The target is a DUF4253 domain-containing protein from Mycobacteriaceae. Its binding site is a stretch of β-sheet with helices alongside and loops at the rim, and the binder is an 89-residue minibinder. Every structure and outcome here is a computational prediction, with no experimental measurement behind it.

Target sequence: MSESADCPLPTYTARVAEIRAILAKHLPVEHLIQNNRTANPIRPLDCLAAAWGPDVAAAAALTVAIHPIDDATVAREELRQAADFTPATYEVRRDEPDEFALVQTTLASVRVLVGDCEVYLAHRDISPEKLVEAAVEIARSIGAGPYIDDYEPPA

Starting binder: SEVEKVREAAEEILAPDGKVVVEQDEDGDIIVTFERPSGKRVKYIISPYAFPYIITPKGRPVATPVLNLNLPRDVEILKNILEYAKGLA

Computed backbone of the complex, before any changes:
Amino acid sequence: MSESADCPLPTYTARVAEIRAILAKHLPVEHLIQNNRTANPIRPLDCLAAAWGPDVAAAAALTVAIHPIDDATVAREELRQAADFTPATYEVRRDEPDEFALVQTTLASVRVLVGDCEVYLAHRDISPEKLVEAAVEIARSIGAGPYIDDYEPPA
Amino acid sequence: SEVEKVREAAEEILAPDGKVVVEQDEDGDIIVTFERPSGKRVKYIISPYAFPYIITPKGRPVATPVLNLNLPRDVEILKNILEYAKGLA
């Protein structure tokens, strides 16, 4: 193991119970229905959580993606610019200077950045307000791990 | 097939504004590449093994919803994801 390399985020399994406990404060979380779609380290979403719901159908599931960001200022600016040109995507005002939240209504999702941690929640039927509050608490609680610099997307 | 549903949506949403290529690789990943005349590119990657995501022109990953394309509502969400990807280019 390289002593100079950033450590990867803990495995998804180590964080599932913590994430579920936070989600349960805000959202109807019943059964874990998918937890093995976490990408290996060659994908920027290698710390993805799982889907929870009353059944196995993705349409009813709450899905969660959590990953670190290498430059939060650039990421926020990029997302803010996209929101200006993308219908039904809008920023939710946050009180803290290191927090940024977007609602993407047509994607049934919210995207929250707290510091260098991005939390993405998607559910077709849960209000954006509830998703933002859950995502903010997750991001504040679990934080970010090191960004994986050597990721190369498929050709 | 799933890749053909993605191709149909990508042609509808992206082709009017640039060059679009839809492929499925050896691992089963469906990869949508969109390039504007300016040269700006985005990719949208749908994997059987990982959550789907967009790669922005700057190389940053952006998470997107997991879909079941047998559901008409999720086909509409797919088109909305493609619109969002276009906006990131």

At the start, the binder's second helix runs from target Arg124 and Asp125, past Leu107, to Ala82. The binder's fourth and fifth strands meet target Glu78, while its loops lie against Thr63, Tyr120 and Ala122 on the target's sheet. Each mutant is made from the best design so far, the incumbent, and compared with it.

## Mutant 1: Val66Lys

Val66Lys ranks about the same as the starting design. The valine, in a binder loop, rests against target Thr63. Lysine lies against target Val56 instead and makes a backbone hydrogen bond to Arg124, while binder Tyr53 picks up target Ile42. This looks like an even exchange, and the valine stays.

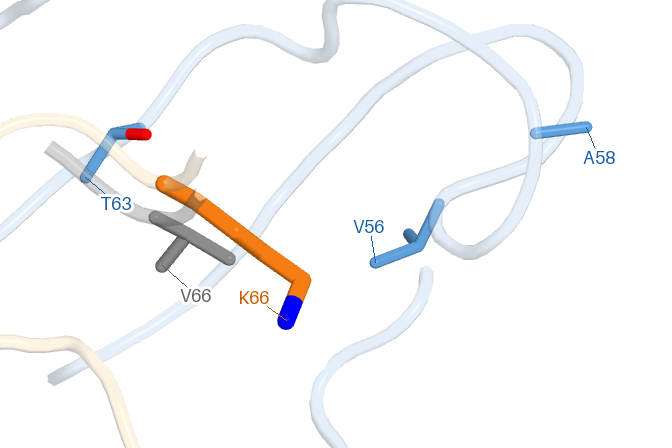
Val66Lys with target Val56, Ala58 and Thr63; in the close-ups the old side chain is gray, the new one orange and target residues blue. Only one of the repeated predictions is pictured each time, with dashes for its possible hydrogen bonds; the text counts only contacts that most of the models share.

## Mutant 2: Asp74Gln

Asp74Gln is predicted to bind far more weakly. The aspartate, on the binder's second helix, forms a salt bridge with target Arg124. Glutamine can still make hydrogen bonds but has no charge to offer an arginine. The mutant cannot be placed reliably on the target, so there are no new contacts to inspect, but the likely reading is that this charge pair anchors one end of the helix. Asp74 is retained.

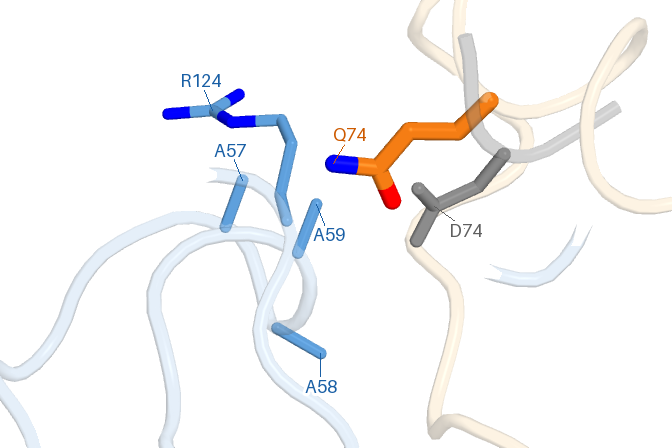
Asp74Gln beside target Ala57, Ala58, Ala59 and Arg124.

## Mutant 3: Leu88Phe

Leu88Phe ranks higher and becomes the incumbent. At the far end of the second helix, the leucine contacts target Ala82. Phenylalanine keeps that contact and also reaches Glu78, a turn away on the same target helix. Alanine's small side chain leaves room on a helix face, and a broad ring probably covers that shallow surface more fully than leucine can.

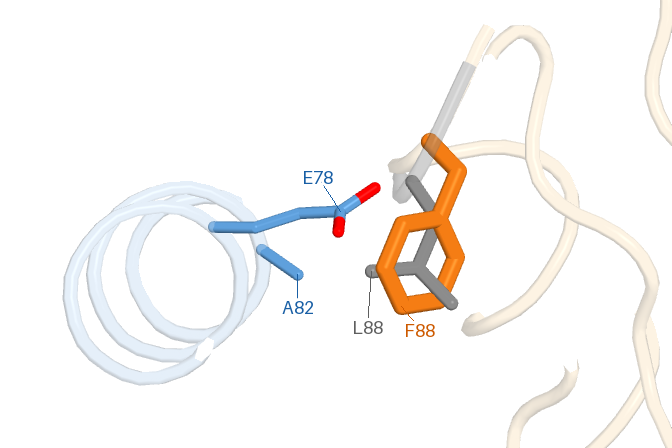
Leu88Phe with target Glu78 and Ala82.

## Mutant 4: Thr64Ser

Thr64Ser leaves the ranking essentially unchanged. This binder loop residue only grazes target Thr63 and Tyr120, whether it is threonine or serine. The change removes a methyl group that apparently does little at the interface, and the incumbent stands.

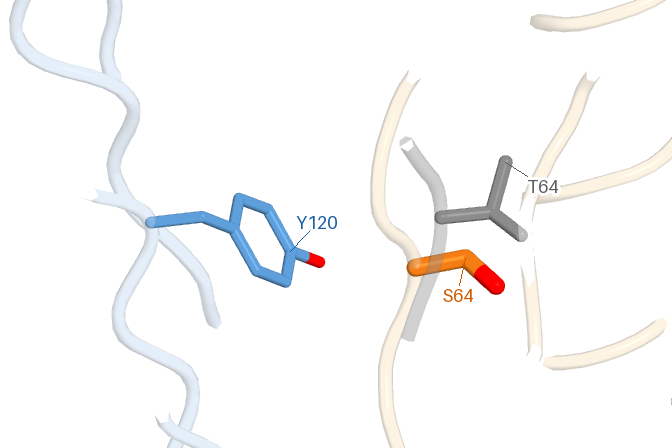
Thr64Ser next to target Tyr120.

## Mutant 5: Glu83Ile

Glu83Ile is predicted to strengthen binding and is carried forward with Phe88. The glutamate, on the second helix, has no persistent contact with the target, and isoleucine merely brushes the target loop at Thr86 and Pro87. More happens elsewhere: binder Lys58 and Gly87 gain backbone hydrogen bonds to target Glu78 and Gln81, respectively, and binder Pro61 meets target Ile42. The benefit may therefore be indirect. Replacing a charged, well-hydrated side chain at the rim could let the binder settle more closely against the target.

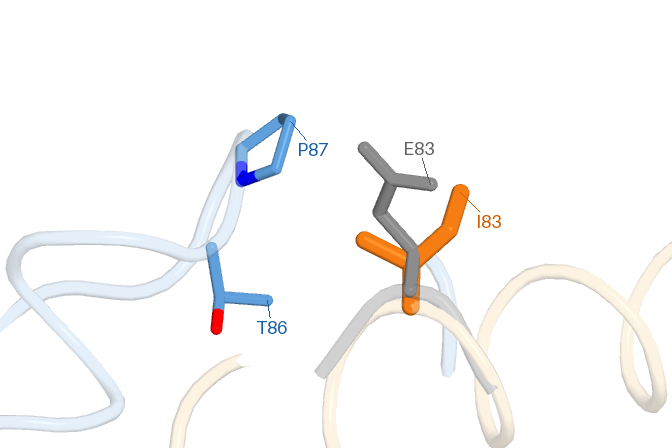
Glu83Ile with target Thr86 and Pro87.

## Mutant 6: Ile81Val

With Ile81Val, the design ranks level with the incumbent. From the second helix, both side chains lean on target Leu107. Valine is a carbon smaller but equally β-branched and nonpolar, which seems enough to maintain this hydrophobic contact. The isoleucine remains.

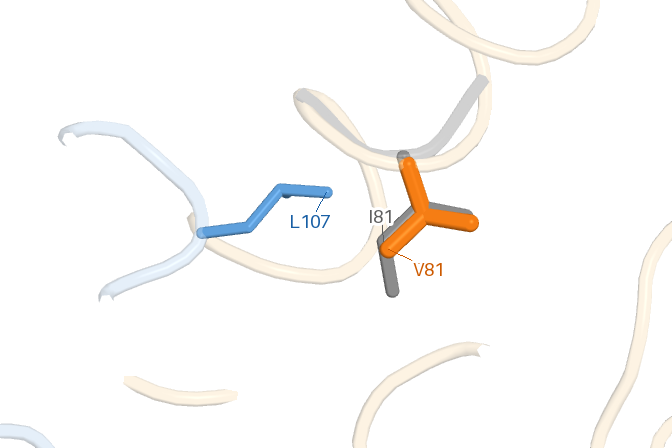
Ile81Val beside target Leu107.

## Mutant 7: Val62Trp

Val62Trp makes no appreciable difference to predicted binding. On the binder's fifth strand, valine scarcely reaches target Arg111, whereas tryptophan spreads across Ile69, Ala75, Leu79, Arg111 and Glu118. Binder Arg60 also gains a salt bridge to target Asp70, and binder Pro65 and Val66 gain contacts with target Leu107 and Thr63.

Against that, the backbone hydrogen bonds from binder Lys58 and Gly87 to the target helix disappear. Accommodating the indole may shift the binder enough to cancel what it adds, so a larger contact surface need not mean a better design. The change is not kept.

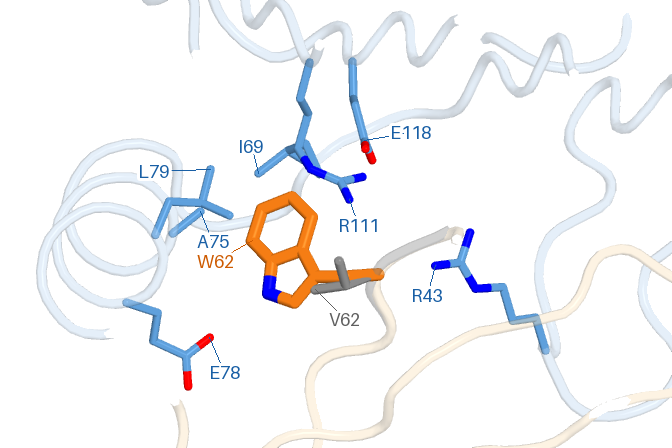
Val62Trp among target Ile69, Ala75, Leu79, Arg111 and Glu118.

## Mutant 8: Thr64Ser

Thr64Ser, now in a design carrying Ile83, again ranks about the same. Threonine lightly touches target Tyr120, and serine has similarly faint contact with Tyr120 and Thr63. The methyl group looks dispensable in both backgrounds, but removing it brings no advantage, so Thr64 stays.

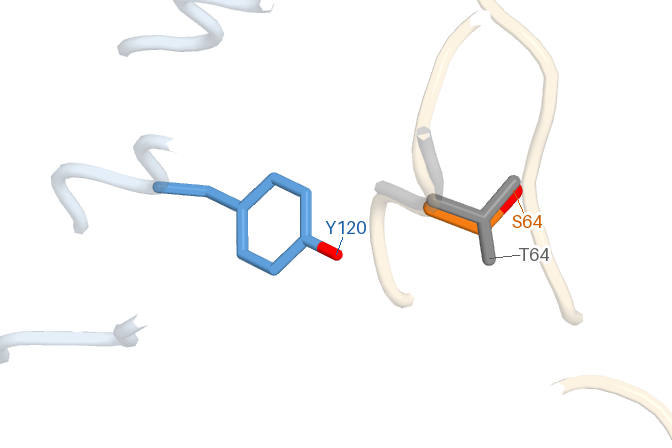
Thr64Ser with target Tyr120.

## Mutant 9: Phe88Leu

Phe88Leu, which restores the starting residue, ranks lower. In the incumbent the ring lies against target Glu78, Leu79 and Ala82. Leucine holds on to Glu78 and Ala82 but misses Leu79. Binder Lys58 also loses its packing and backbone hydrogen bond with target Glu78, and binder Gly87 its bond to target Gln81. The ring appears to help seat this whole region, consistent with the earlier change in the opposite direction. Phe88 is kept.

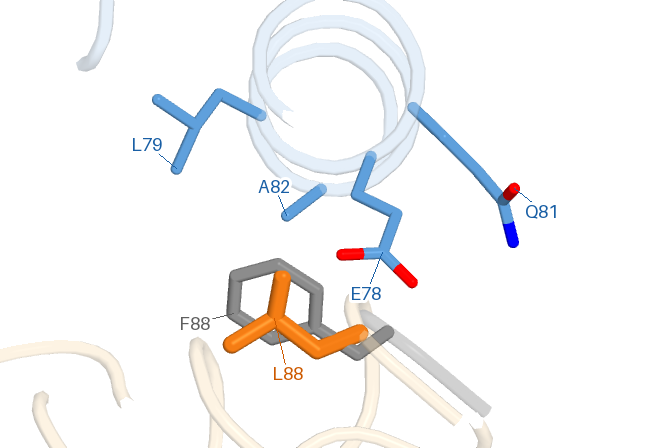
Phe88Leu with target Glu78, Leu79, Gln81 and Ala82.

## Mutant 10: Ala50Pro

Ala50Pro ranks neither better nor worse. The alanine, in a binder loop, contacts target Pro41, while proline lies along Thr38, Ala39 and Asn40. Binder Tyr49 gains a contact with target Thr38, and binder Pro61 loses its contact with target Ile42. The contacts seem to slide along this edge of the site without net benefit, and the incumbent is unchanged.

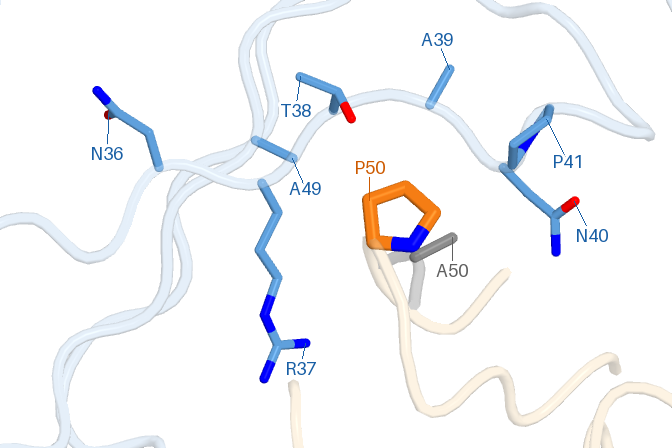
Ala50Pro alongside the target stretch from Asn36 to Pro41.

## Mutant 11: Thr64Tyr

Thr64Tyr is predicted to weaken binding. Where threonine only skims target Tyr120, tyrosine hydrogen-bonds to Gln104 and presses against Leu107 and Arg111, and binder Val62 also gains contact with Arg111. Its other neighbours pay, however: binder Pro61, Ala63 and Pro65 lose their contacts with target Ile42, Tyr120 and Ala122, respectively. Since serine is tolerated here, bulk is the likely problem, with the ring levering the loop away from the target's sheet. The threonine remains.

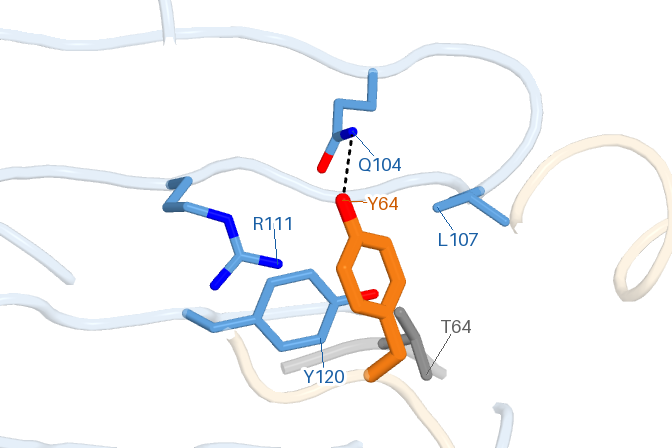
Thr64Tyr with target Gln104, Leu107, Arg111 and Tyr120.

## Mutant 12: Tyr84Leu

Tyr84Leu ranks worse than the incumbent. The tyrosine projects from the second helix onto target Ala82, Thr86 and Gln104, a patch with both polar and nonpolar groups. Leucine makes only glancing contact there. Binder Ile77 gains target Leu107, but the backbone hydrogen bonds of binder Lys58 and Gly87 are lost. Hydrophobicity alone seems insufficient, and the reach and flat face of tyrosine probably matter, although this mutant cannot separate the ring's role from the hydroxyl's. Tyr84 stays.

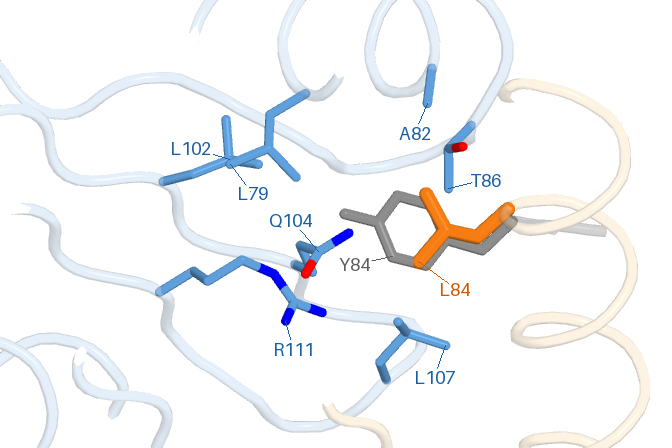
Tyr84Leu among target Ala82, Thr86, Gln104, Leu107 and Arg111.

## Mutant 13: Phe88Ser

The Phe88Ser mutant is predicted to bind more weakly and is set aside. Serine gives up the ring's packing against target Glu78, Leu79 and Ala82, and hardly reaches Gln81 and Ala82. Binder Lys58 loses its backbone hydrogen bond to target Glu78, and binder Pro61 and Tyr84 part from target Ile42 and Gln104. With both leucine and serine ranking below phenylalanine, this position appears to want a large nonpolar surface.

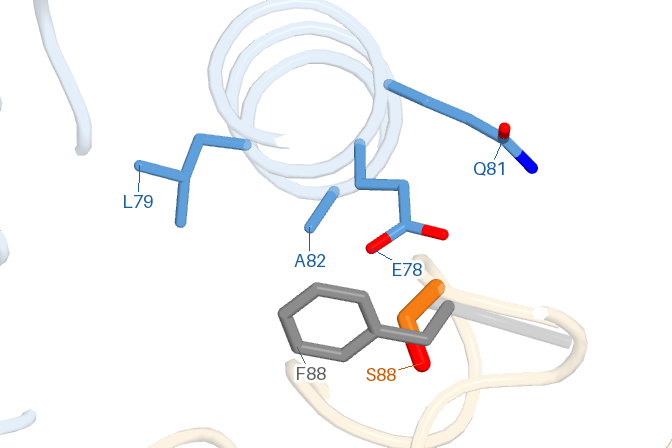
Phe88Ser beside target Glu78, Leu79, Gln81 and Ala82.

## Mutant 14: Tyr49Phe

Predicted binding is much the same with Tyr49Phe. The tyrosine sits in a binder loop at the fringe of the interface, just brushing target Arg37, Thr38 and Ala39, and phenylalanine brushes only Arg37. The hydroxyl makes no evident hydrogen bond to the target, which would explain why it is not missed. The change is not carried forward.

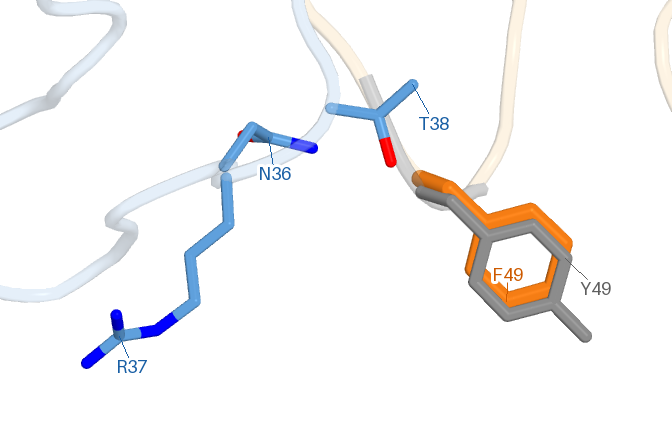
Tyr49Phe with target Asn36, Arg37 and Thr38.

## Mutant 15: Phe51Val

Phe51Val is predicted to bind more tightly and becomes the incumbent. From the same binder loop, phenylalanine lies on the target's sheet at Ala49, Thr63 and Ala65. Valine contacts target Ala49, Ala50 and Thr63, and in another loop binder Pro65 and Val66 gain contacts with target Leu107 and Thr63. A sheet surface of alanines and threonine presumably offers little depth for a ring. A compact side chain may cover it adequately while letting the other loop come closer.

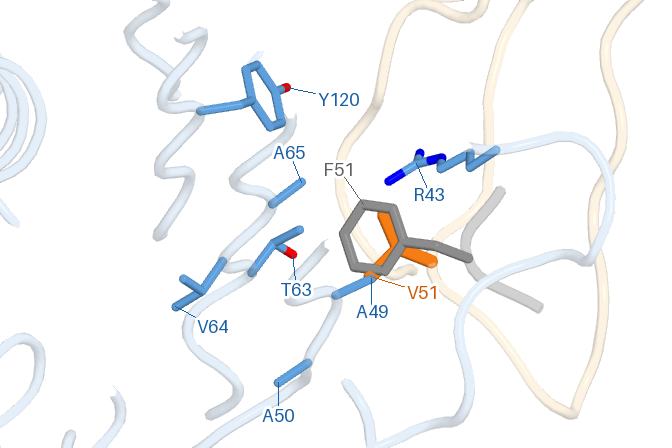
Phe51Val with target Ala49, Ala50, Thr63, Val64 and Ala65.

## Mutant 16: Thr56Ser

Thr56Ser ranks on a par with the new incumbent. On the binder's fourth strand, threonine both hydrogen-bonds to target Glu78 and nestles against it. Serine keeps the bond without the packing, and binder Tyr84 loses contact with target Leu107. The hydroxyl may be the useful part, though no mutant here removes it. Thr56 is retained.

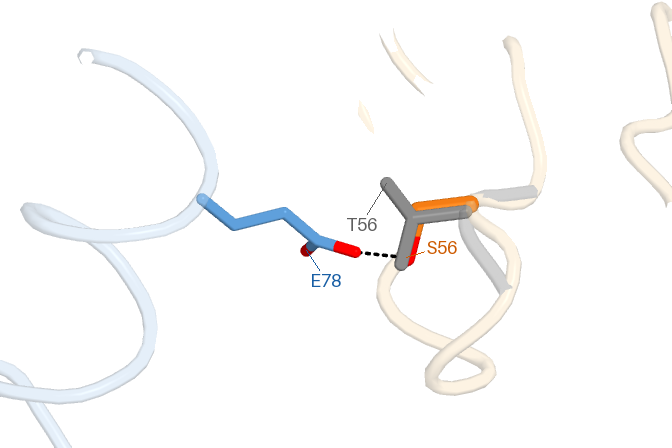
Thr56Ser next to target Glu78.

## Mutant 17: Gly87Ser

Gly87Ser leaves the ranking about where it is. Near the end of the second helix, glycine makes a backbone hydrogen bond to target Gln81. Serine instead bonds to target Thr86 and the backbone of Ala82, and rests against Ala82 and Phe85. Meanwhile binder Tyr84 loses contact with target Ala82, and binder Phe88 loses a backbone hydrogen bond to target Gln81. Gains and losses plausibly cancel, and the glycine stays.

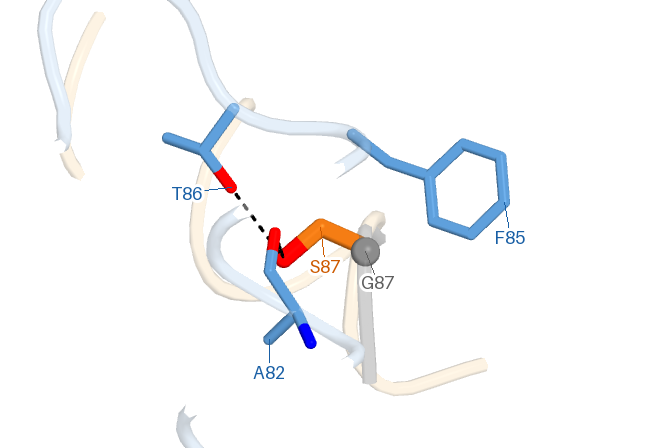
Gly87Ser with target Ala82, Phe85 and Thr86.

## The resulting design

The best design overall is mutant 15, which carries Phe51Val, Glu83Ile and Leu88Phe. It ranks far higher than the start, and its interface is predicted with confidence.

Final binder: SEVEKVREAAEEILAPDGKVVVEQDEDGDIIVTFERPSGKRVKYIISPYAVPYIITPKGRPVATPVLNLNLPRDVEILKNILIYAKGFA

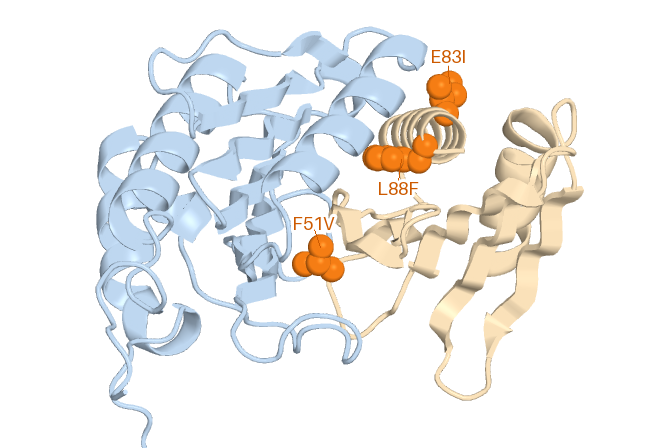
The whole final complex, with the target pale blue, the binder pale orange and the side chains that differ from the start as orange spheres.

## What this target wants

The predictions favor a binder whose second helix is held by charge at one end and aromatic packing at the other. Binder Asp74 pairs with target Arg124, next to a salt bridge from binder Arg73 to target Asp125. Further along, binder Tyr84 and Phe88 cover the target helix around Ala82, and each outranks the smaller replacements tried. Between these ends, isoleucine or valine at binder position 81 suits target Leu107. At position 83, isoleucine is preferred to glutamate despite little direct contact.

Over the target's sheet, the predictions favor compact side chains: valine at binder position 51, and threonine or serine at 64. Target Glu78 is met by a hydroxyl at binder position 56, a backbone hydrogen bond from Lys58 and the charge of Arg60. Binder positions 49, 50, 62, 66 and 87 tolerate the changes tried without benefiting from them.

The things to avoid, on these predictions, are neutralizing Asp74, shrinking the rings at 84 and 88, and putting bulky aromatics at 51 or 64. Any new contact has to be weighed against what it displaces elsewhere in the interface.